# Side-chain changes in a nanobody designed against Salmonella profilin

Target, profilin from Salmonella enterica: MQHVDIRSQIITGAWEIDSDMKFCELHGDVAEVFNDATKSFVGVKYSPVLYVGKQVVSGCNYMFVCKQILSTEHKDTHVVKMVVYKPVAGKAEILSVEQLL

Starting nanobody (VHH), the binder: QVQLVESGGGLVQAGGSLRLSCTASGYTSSILRMAWYRQAPGKERELVAAIFRSGITLYADSVKGRFTISRDNTKNTVSLQMDSLKPEDTAVYYCNARALNERTGLTEPFWGQGTQVTVSS

Folding the sequences together gives this model.
Amino acid sequence: MQHVDIRSQIITGAWEIDSDMKFCELHGDVAEVFNDATKSFVGVKYSPVLYVGKQVVSGCNYMFVCKQILSTEHKDTHVVKMVVYKPVAGKAEILSVEQLL
Amino acid sequence: QVQLVESGGGLVQAGGSLRLSCTASGYTSSILRMAWYRQAPGKERELVAAIFRSGITLYADSVKGRFTISRDNTKNTVSLQMDSLKPEDTAVYYCNARALNERTGLTEPFWGQGTQVTVSS
């Protein structure tokens, strides 16, 4: 399994699916990563529906499916795919949020 | 909105070098990743190199060891140093940014106009 020294190289299928994933439940370090990445948003709420898996880089990328609720008058609601990067040291950062529905 | 301005393309002989530059303006604090793509005649646009806010870089296999992406942290400028150029590197090179739209909560792509790189034998 490749690590830090090969971050400019990736293996095909480098995403590791969480075989124990459960709907609407995040545990341990994954919950901390999600909360760290999402806690400061104003006007948008992200509720995790599923932690899908991770991809080891220099740090780790984490993939989630989330419910997104906007603080609009209609409380517009979407399903989004979110990728969060957690560096070895430092705060988690959102890398992408893509609308699925 | 994010606007991207590219520079540095041109004609060069094989084995030569060029340095592309892309400066972002507008709501640049929302940018999560900047990248260079290229499109050769008759081919699909492909990722060449990317640099994330974290500093992580990615390269296409065809350019590893020859191209270097870098960022000026103070000016939202990303550069692509292209060394040991080959005729197959001939393409229009596009700057790309992926930015978070705070109104929608979604990430959006932004593109520059492109700059021609031509490598003659």

The site consists mainly of β-strands and includes the target stretch from Glu93 to Gln99. Binder CDR3 lies against this stretch: Thr107 forms a backbone-to-backbone hydrogen bond with target Val97, and Leu106 rests on target Val97, Glu98 and Gln99. Binder Leu32, Phe52, Ile56 and Leu100 add nonpolar contacts. Both chains are numbered sequentially, without an antibody numbering scheme.

All structures and effects here are computed rather than measured, and real binding may differ. Each design is compared with the parent sequence, the best one up to that point.

## p.Arg53Asn/p.Thr107Ile

With p.Arg53Asn/p.Thr107Ile, predicted affinity decreases sharply, and the binder cannot be placed reliably. In the parent, CDR2 Arg53 only grazes target Glu93, whereas CDR3 Thr107 touches target Ser96 and hydrogen-bonds to the target Val97 backbone. Isoleucine keeps threonine's branched shape but lacks its hydroxyl, a plausible cost, although the two changes cannot be separated.

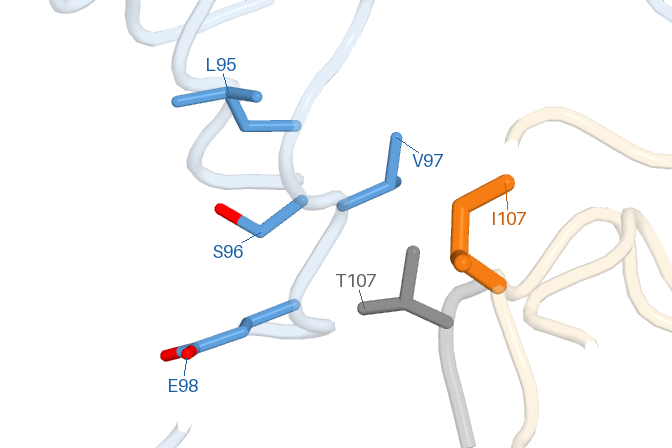
Binder p.Thr107Ile beside target Leu95 to Glu98, with the old side chain gray, the new one orange and target residues blue. These views use one predicted model apiece and draw its polar contacts as dashes; a bond that most other predictions lack is treated as absent in the text.

## p.Arg33Tyr/p.Glu102His

The modelled interface improves with p.Arg33Tyr/p.Glu102His, and the pose shifts. In CDR1, Arg33 has no stable contact, but tyrosine lies against target Ile6 and Leu95, aliphatic residues that probably suit a ring better than a charge. In CDR3, Glu102 brushes target Val44, while histidine has no lasting partner. Either change may contribute, and both enter the parent sequence.

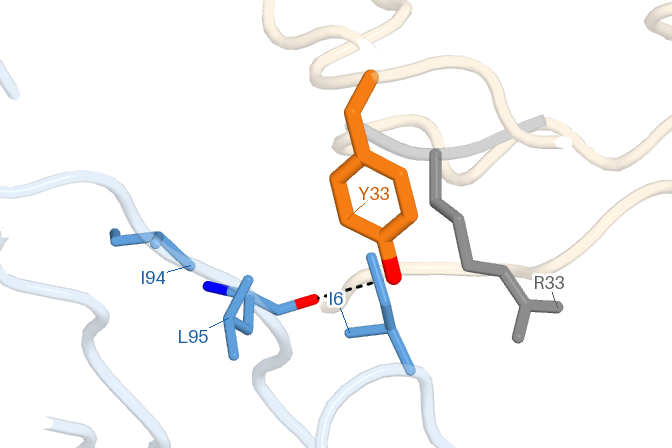
Binder p.Arg33Tyr with target Ile6, Ile94 and Leu95.

## p.Leu32Phe/p.Leu106Trp

The predicted effect of p.Leu32Phe/p.Leu106Trp is strongly negative, leaving no dependable pose. In the parent, CDR1 Leu32 meets target Ile94, and CDR3 Leu106 meets target Val97 and Gln99. Both replacements are hydrophobic but larger and more rigid, so one or both may fit poorly against the strand surface.

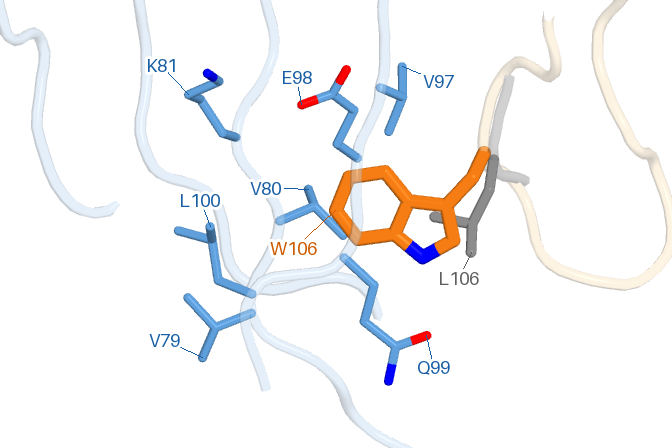
Binder p.Leu106Trp, overlaid on the parent's pose, near target Val79 to Lys81 and Val97 to Leu100.

## p.Thr107Glu/p.Pro109Tyr

Under p.Thr107Glu/p.Pro109Tyr the modelled interface deteriorates severely, and the binder's position becomes uncertain. Glutamate puts a long, charged side chain where threonine sits against target Ser96 and Val97. Binder Pro109 has no regular target contact, but its ring restricts the backbone, so replacing it could also loosen CDR3.

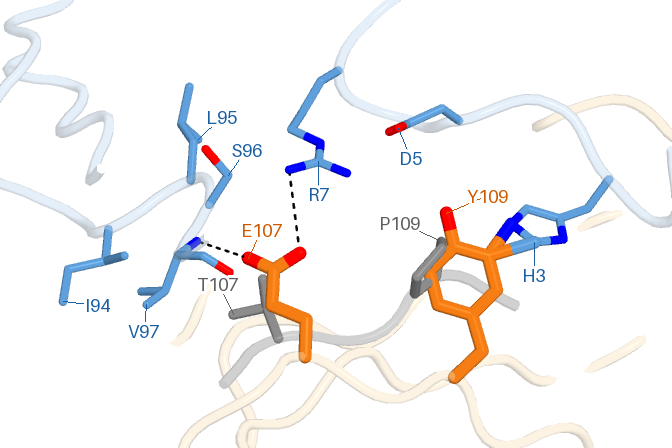
Binder p.Thr107Glu/p.Pro109Tyr with target His3, Asp5, Arg7 and Ile94 to Val97.

## p.Leu32Asn/p.Thr107Ile

Predicted affinity decreases steeply for p.Leu32Asn/p.Thr107Ile, with no credible arrangement of the complex. Asparagine offers a polar amide to target Ile94 in place of leucine's hydrocarbon, and isoleucine again removes the hydroxyl beside target Val97. Each change is a plausible chemical mismatch.

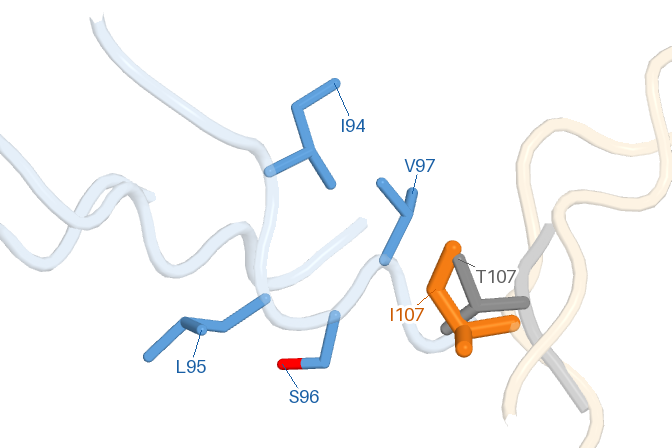
Binder p.Thr107Ile, superposed on the parent's pose, with target Ile94 to Val97.

## p.Leu32Tyr/p.Thr107Ala

The pair p.Leu32Tyr/p.Thr107Ala has a large negative predicted effect and yields no trustworthy pose. Tyrosine brings a bulky ring to the position facing target Ile94. Alanine could still pair its backbone with target Val97, but it lacks both the hydroxyl and the branch of threonine, which may help hold that pairing.

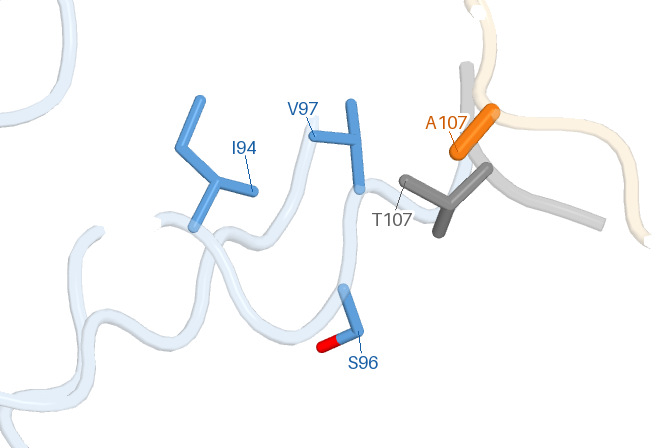
Binder p.Thr107Ala near target Ile94, Ser96 and Val97.

## p.Gly105Asn/p.Thr107Phe

With p.Gly105Asn/p.Thr107Phe, the modelled interface deteriorates greatly and the pose is unresolved. In the parent, the backbone of CDR3 Gly105 hydrogen-bonds to target Tyr46. Glycine allows turns that other residues adopt less easily, so asparagine may alter the loop, while phenylalanine may crowd target Ser96 and Val97.

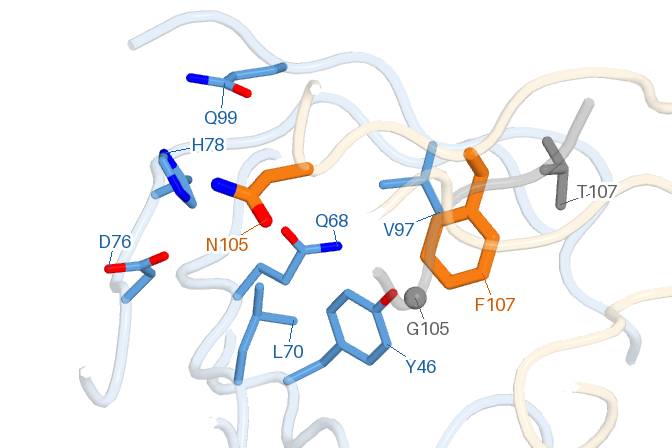
Binder p.Gly105Asn/p.Thr107Phe among target residues including Tyr46, Gln68, Leu70 and Val97.

## p.Thr104Leu/p.Thr107Leu

A large decrease in predicted affinity follows p.Thr104Leu/p.Thr107Leu, again without a reliable placement. Binder Thr104 bonds to target Gln68 through its backbone, which leucine could in principle also do. The loss may instead reflect the shape of CDR3 or the missing hydroxyl at binder position 107, beside target Val97.

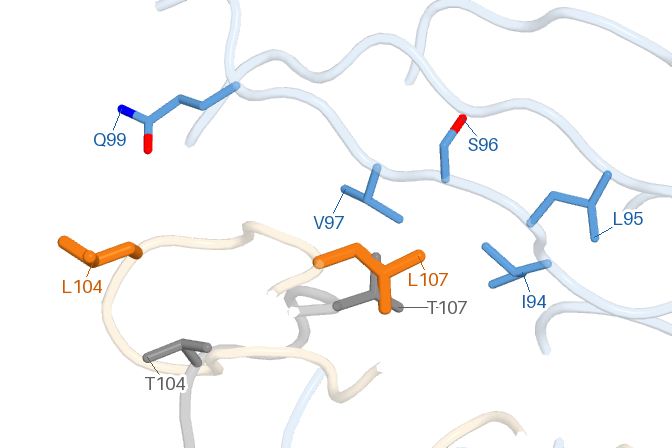
Binder p.Thr104Leu/p.Thr107Leu with target Ile94 to Val97 and Gln99.

## p.Tyr33Trp/p.Tyr59Trp

For p.Tyr33Trp/p.Tyr59Trp the predicted effect is positive. Binder Trp33 keeps tyrosine's contact with target Leu95 and loses that with Ile6, but adds a hydrogen bond to the Leu95 backbone, which may favor the design. In CDR2, position 59 trades a marginal contact with target Ile10 for one with Gln9. The pose shifts, and binder Leu58 also reaches target Gln9. Both tryptophans are carried forward, with their separate effects unknown.

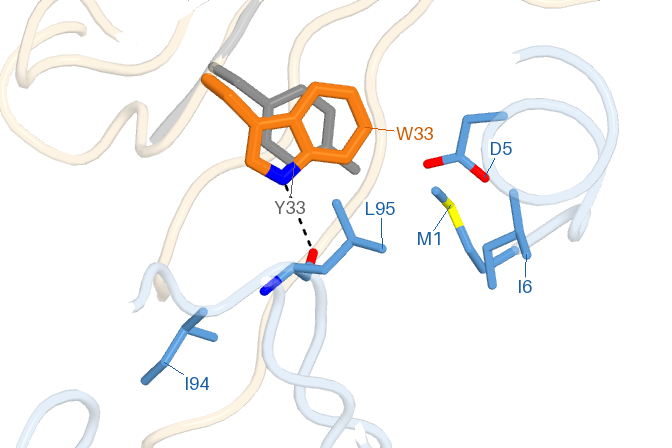
Binder p.Tyr33Trp with target Met1, Asp5, Ile6, Ile94 and Leu95.

## p.Phe52Leu/p.Thr104Ile

The modelled interface deteriorates substantially with p.Phe52Leu/p.Thr104Ile, and the binder adopts a different pose. CDR2 Phe52 spans target Tyr85, Glu93 and Leu95, whereas leucine ends up against target Phe41. Binder Ile104 loses threonine's backbone bond to target Gln68 and finds no lasting substitute. The broad ring at position 52 may help fix the binder's orientation.

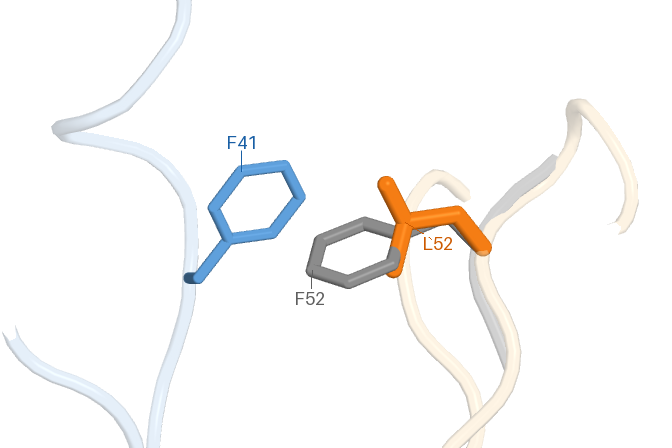
Binder p.Phe52Leu near target Phe41, with the parent overlaid on the new pose.

## p.Gly105Leu/p.Leu106Val

Predicted affinity decreases heavily with p.Gly105Leu/p.Leu106Val, and no convincing pose emerges. Leucine adds bulk where the glycine backbone bonds to target Tyr46, and the shorter valine may not reach across target Val97 and Gln99. Together they could unsettle the CDR3 segment that leads into binder Thr107.

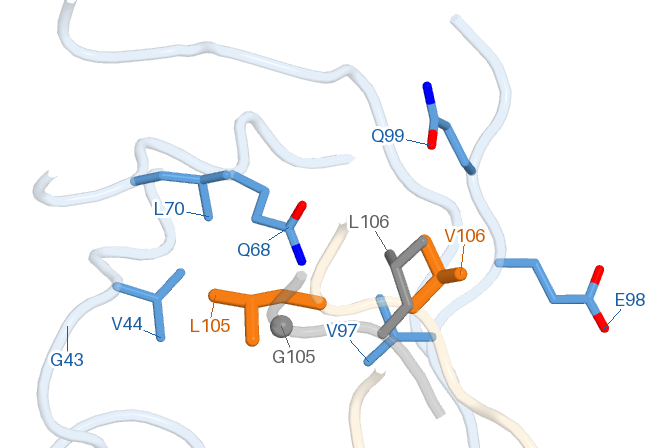
Binder p.Gly105Leu/p.Leu106Val with target residues including Val44, Gln68, Leu70 and Val97 to Gln99.

## p.Phe52Gln/p.Thr107Ala

The combination p.Phe52Gln/p.Thr107Ala gives a strongly negative predicted effect, with the binder's location left in doubt. Flexible, polar glutamine replaces the ring that covers target Tyr85, Glu93 and Leu95, and alanine trims the side chain beside target Ser96 and Val97. The CDR2 and CDR3 contacts may both be weakened.

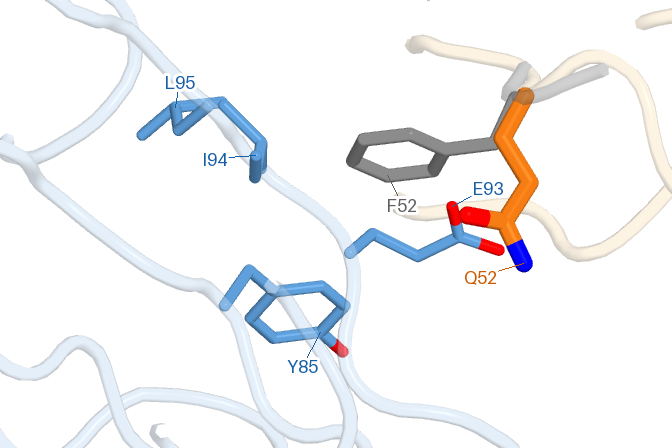
Binder p.Phe52Gln, placed on the parent's pose, with target Tyr85 and Glu93 to Leu95.

## p.Leu32Ile

The single change p.Leu32Ile increases predicted affinity. Isoleucine contacts target Ile94 as leucine does, but the pose shifts. Binder Ile56 gains contacts with target Tyr85 and Glu93, and the binder Thr57 backbone bonds to target Tyr85, while binder Leu58 leaves target Gln9. Moving the branch point of a nonpolar side chain, without changing its size, appears to seat CDR2 better. Ile32 joins the parent sequence.

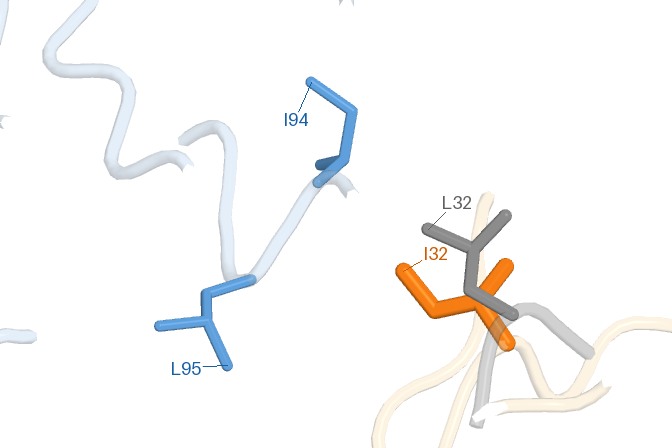
Binder p.Leu32Ile beside target Ile94 and Leu95.

## p.Ile56Glu/p.Leu58Phe

With p.Ile56Glu/p.Leu58Phe the modelled interface deteriorates markedly. Binder Ile56 covers target Tyr85, Pro87 and Glu93, and binder Leu58 covers target Val57, Tyr85 and Leu95. Both replacements retain only Tyr85, to which the glutamate also hydrogen-bonds. As the pose shifts, binder Leu47 meets target Ile6, but binder Thr57 loses its bond to target Tyr85 and binder Trp59 loses its backbone bonds to target Ser58. The new contacts apparently do not make up for the lost CDR2 fit.

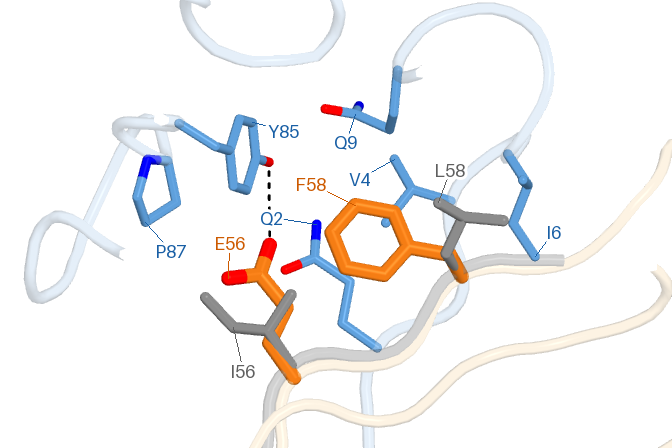
Binder p.Ile56Glu/p.Leu58Phe with target residues including Ile6, Gln9, Tyr85 and Pro87, the parent being overlaid on the new pose.

## p.Phe52Ile/p.Gly105Leu

The predicted effect of p.Phe52Ile/p.Gly105Leu is negative and large. Binder Ile52 keeps target Leu95 but misses Tyr85 and Glu93. Binder Leu105 touches target Val44, and its backbone bonds to target Gln68 instead of Tyr46, so a side chain can be accommodated there. However, binder Ile32 loses target Ile94, binder Trp33 its bond to target Leu95, and binder Ile56 target Pro87, suggesting a poorer fit across the site.

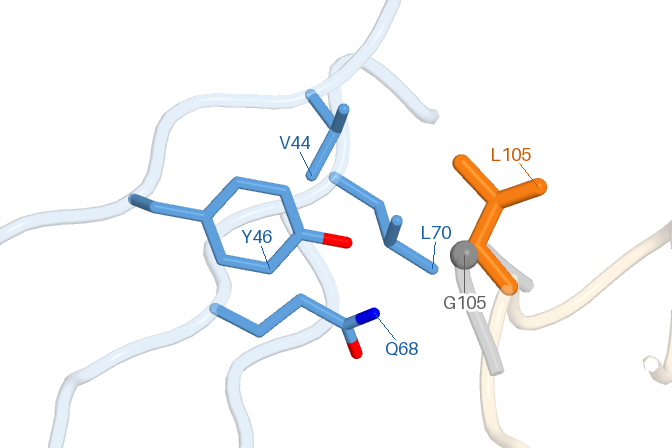
Binder p.Gly105Leu with target Val44, Tyr46, Gln68 and Leu70.

## p.His102Glu

Predicted affinity decreases with the reversion p.His102Glu. Neither residue holds a steady target contact, so local contacts do not explain the result. The pose shifts: binder Arg98 gains contact with target Leu95, but binder Trp33 loses its bond to that residue, and binder Ile56 and Thr57 lose interactions with target Tyr85. Histidine is favored in this background, perhaps through an effect on CDR3 shape or charge.

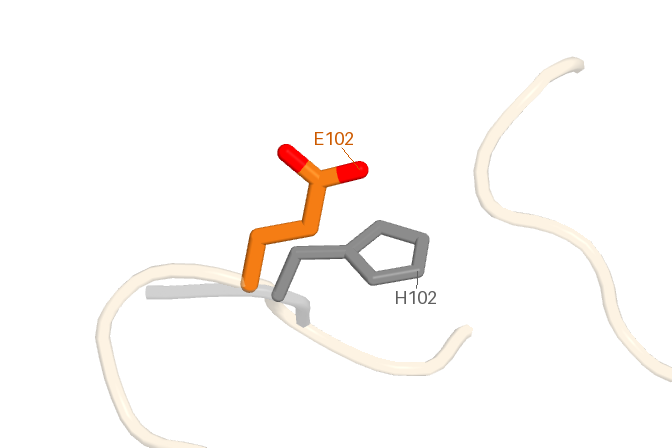
Binder p.His102Glu, with no target residue near enough to be shown.

## p.Trp33Tyr/p.Arg98Val

The modelled interface improves with p.Trp33Tyr/p.Arg98Val. Binder Tyr33 preserves both of tryptophan's interactions with target Leu95, the nonpolar contact and the bond to its backbone. In CDR3, Arg98 bonds to the target Leu95 backbone, touches target Ser96 and forms a salt bridge with target Glu98, whereas valine only skims Leu95. These losses do not explain a gain; valine's preference for β-strands might support the base of the loop, but neither change is isolated. Both are kept.

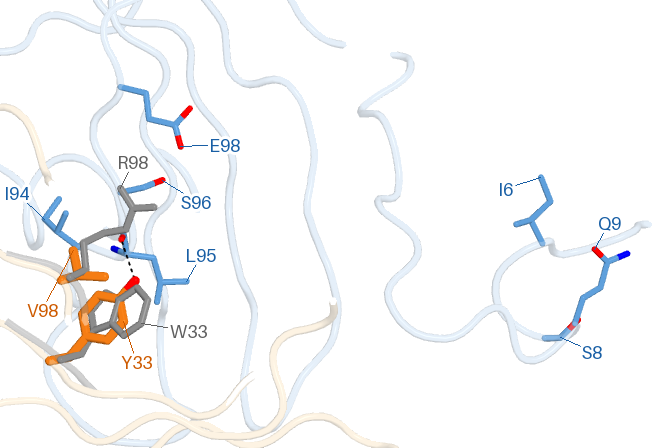
Binder p.Trp33Tyr/p.Arg98Val with target residues including Ile6, Ile94, Leu95, Ser96 and Glu98.

## The resulting sequence

The best design overall differs from the start by p.Leu32Ile/p.Arg33Tyr/p.Tyr59Trp/p.Arg98Val/p.Glu102His. Its predicted affinity is much higher, and its interface is modelled with confidence.

Final nanobody: QVQLVESGGGLVQAGGSLRLSCTASGYTSSIIYMAWYRQAPGKERELVAAIFRSGITLWADSVKGRFTISRDNTKNTVSLQMDSLKPEDTAVYYCNAVALNHRTGLTEPFWGQGTQVTVSS

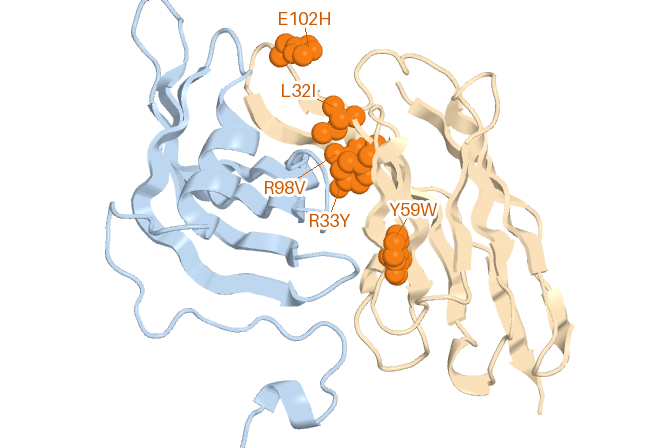
The final complex, with the target pale blue, the binder pale orange and side chains that differ from the start as orange spheres.

## What the target wants from a binder

The predictions favor nonpolar coverage of target Tyr85, Ile94 and Leu95, flanked by backbone hydrogen bonds. In CDR1, this means isoleucine at binder position 32 against target Ile94, and at 33 an aromatic hydrogen-bond donor, tyrosine or tryptophan, against target Leu95. In CDR2, the ring of Phe52 and the aliphatic Ile56 and Leu58 surround target Tyr85. Binder Ser54 bonds to target Glu93, binder Thr57 to target Tyr85, and binder Trp59 pairs its backbone with target Ser58.

In CDR3, the predictions favor keeping Thr104, Gly105, Leu106 and Thr107, which engage target Gln68, Tyr46 and Ser96, Val97 and Gln99, while binder Leu100 rests on target Phe41. Histidine is preferred to glutamate at binder position 102, and a salt bridge to target Glu98 appears dispensable.

The changes to avoid, according to the predictions, are replacing binder Thr107 or its three preceding residues, removing the Phe52 ring, placing aromatic or polar residues at 32, and combining a charge at 56 with a ring at 58. All of these occur only in paired changes, so the warnings are firmer for the combinations than for any single residue.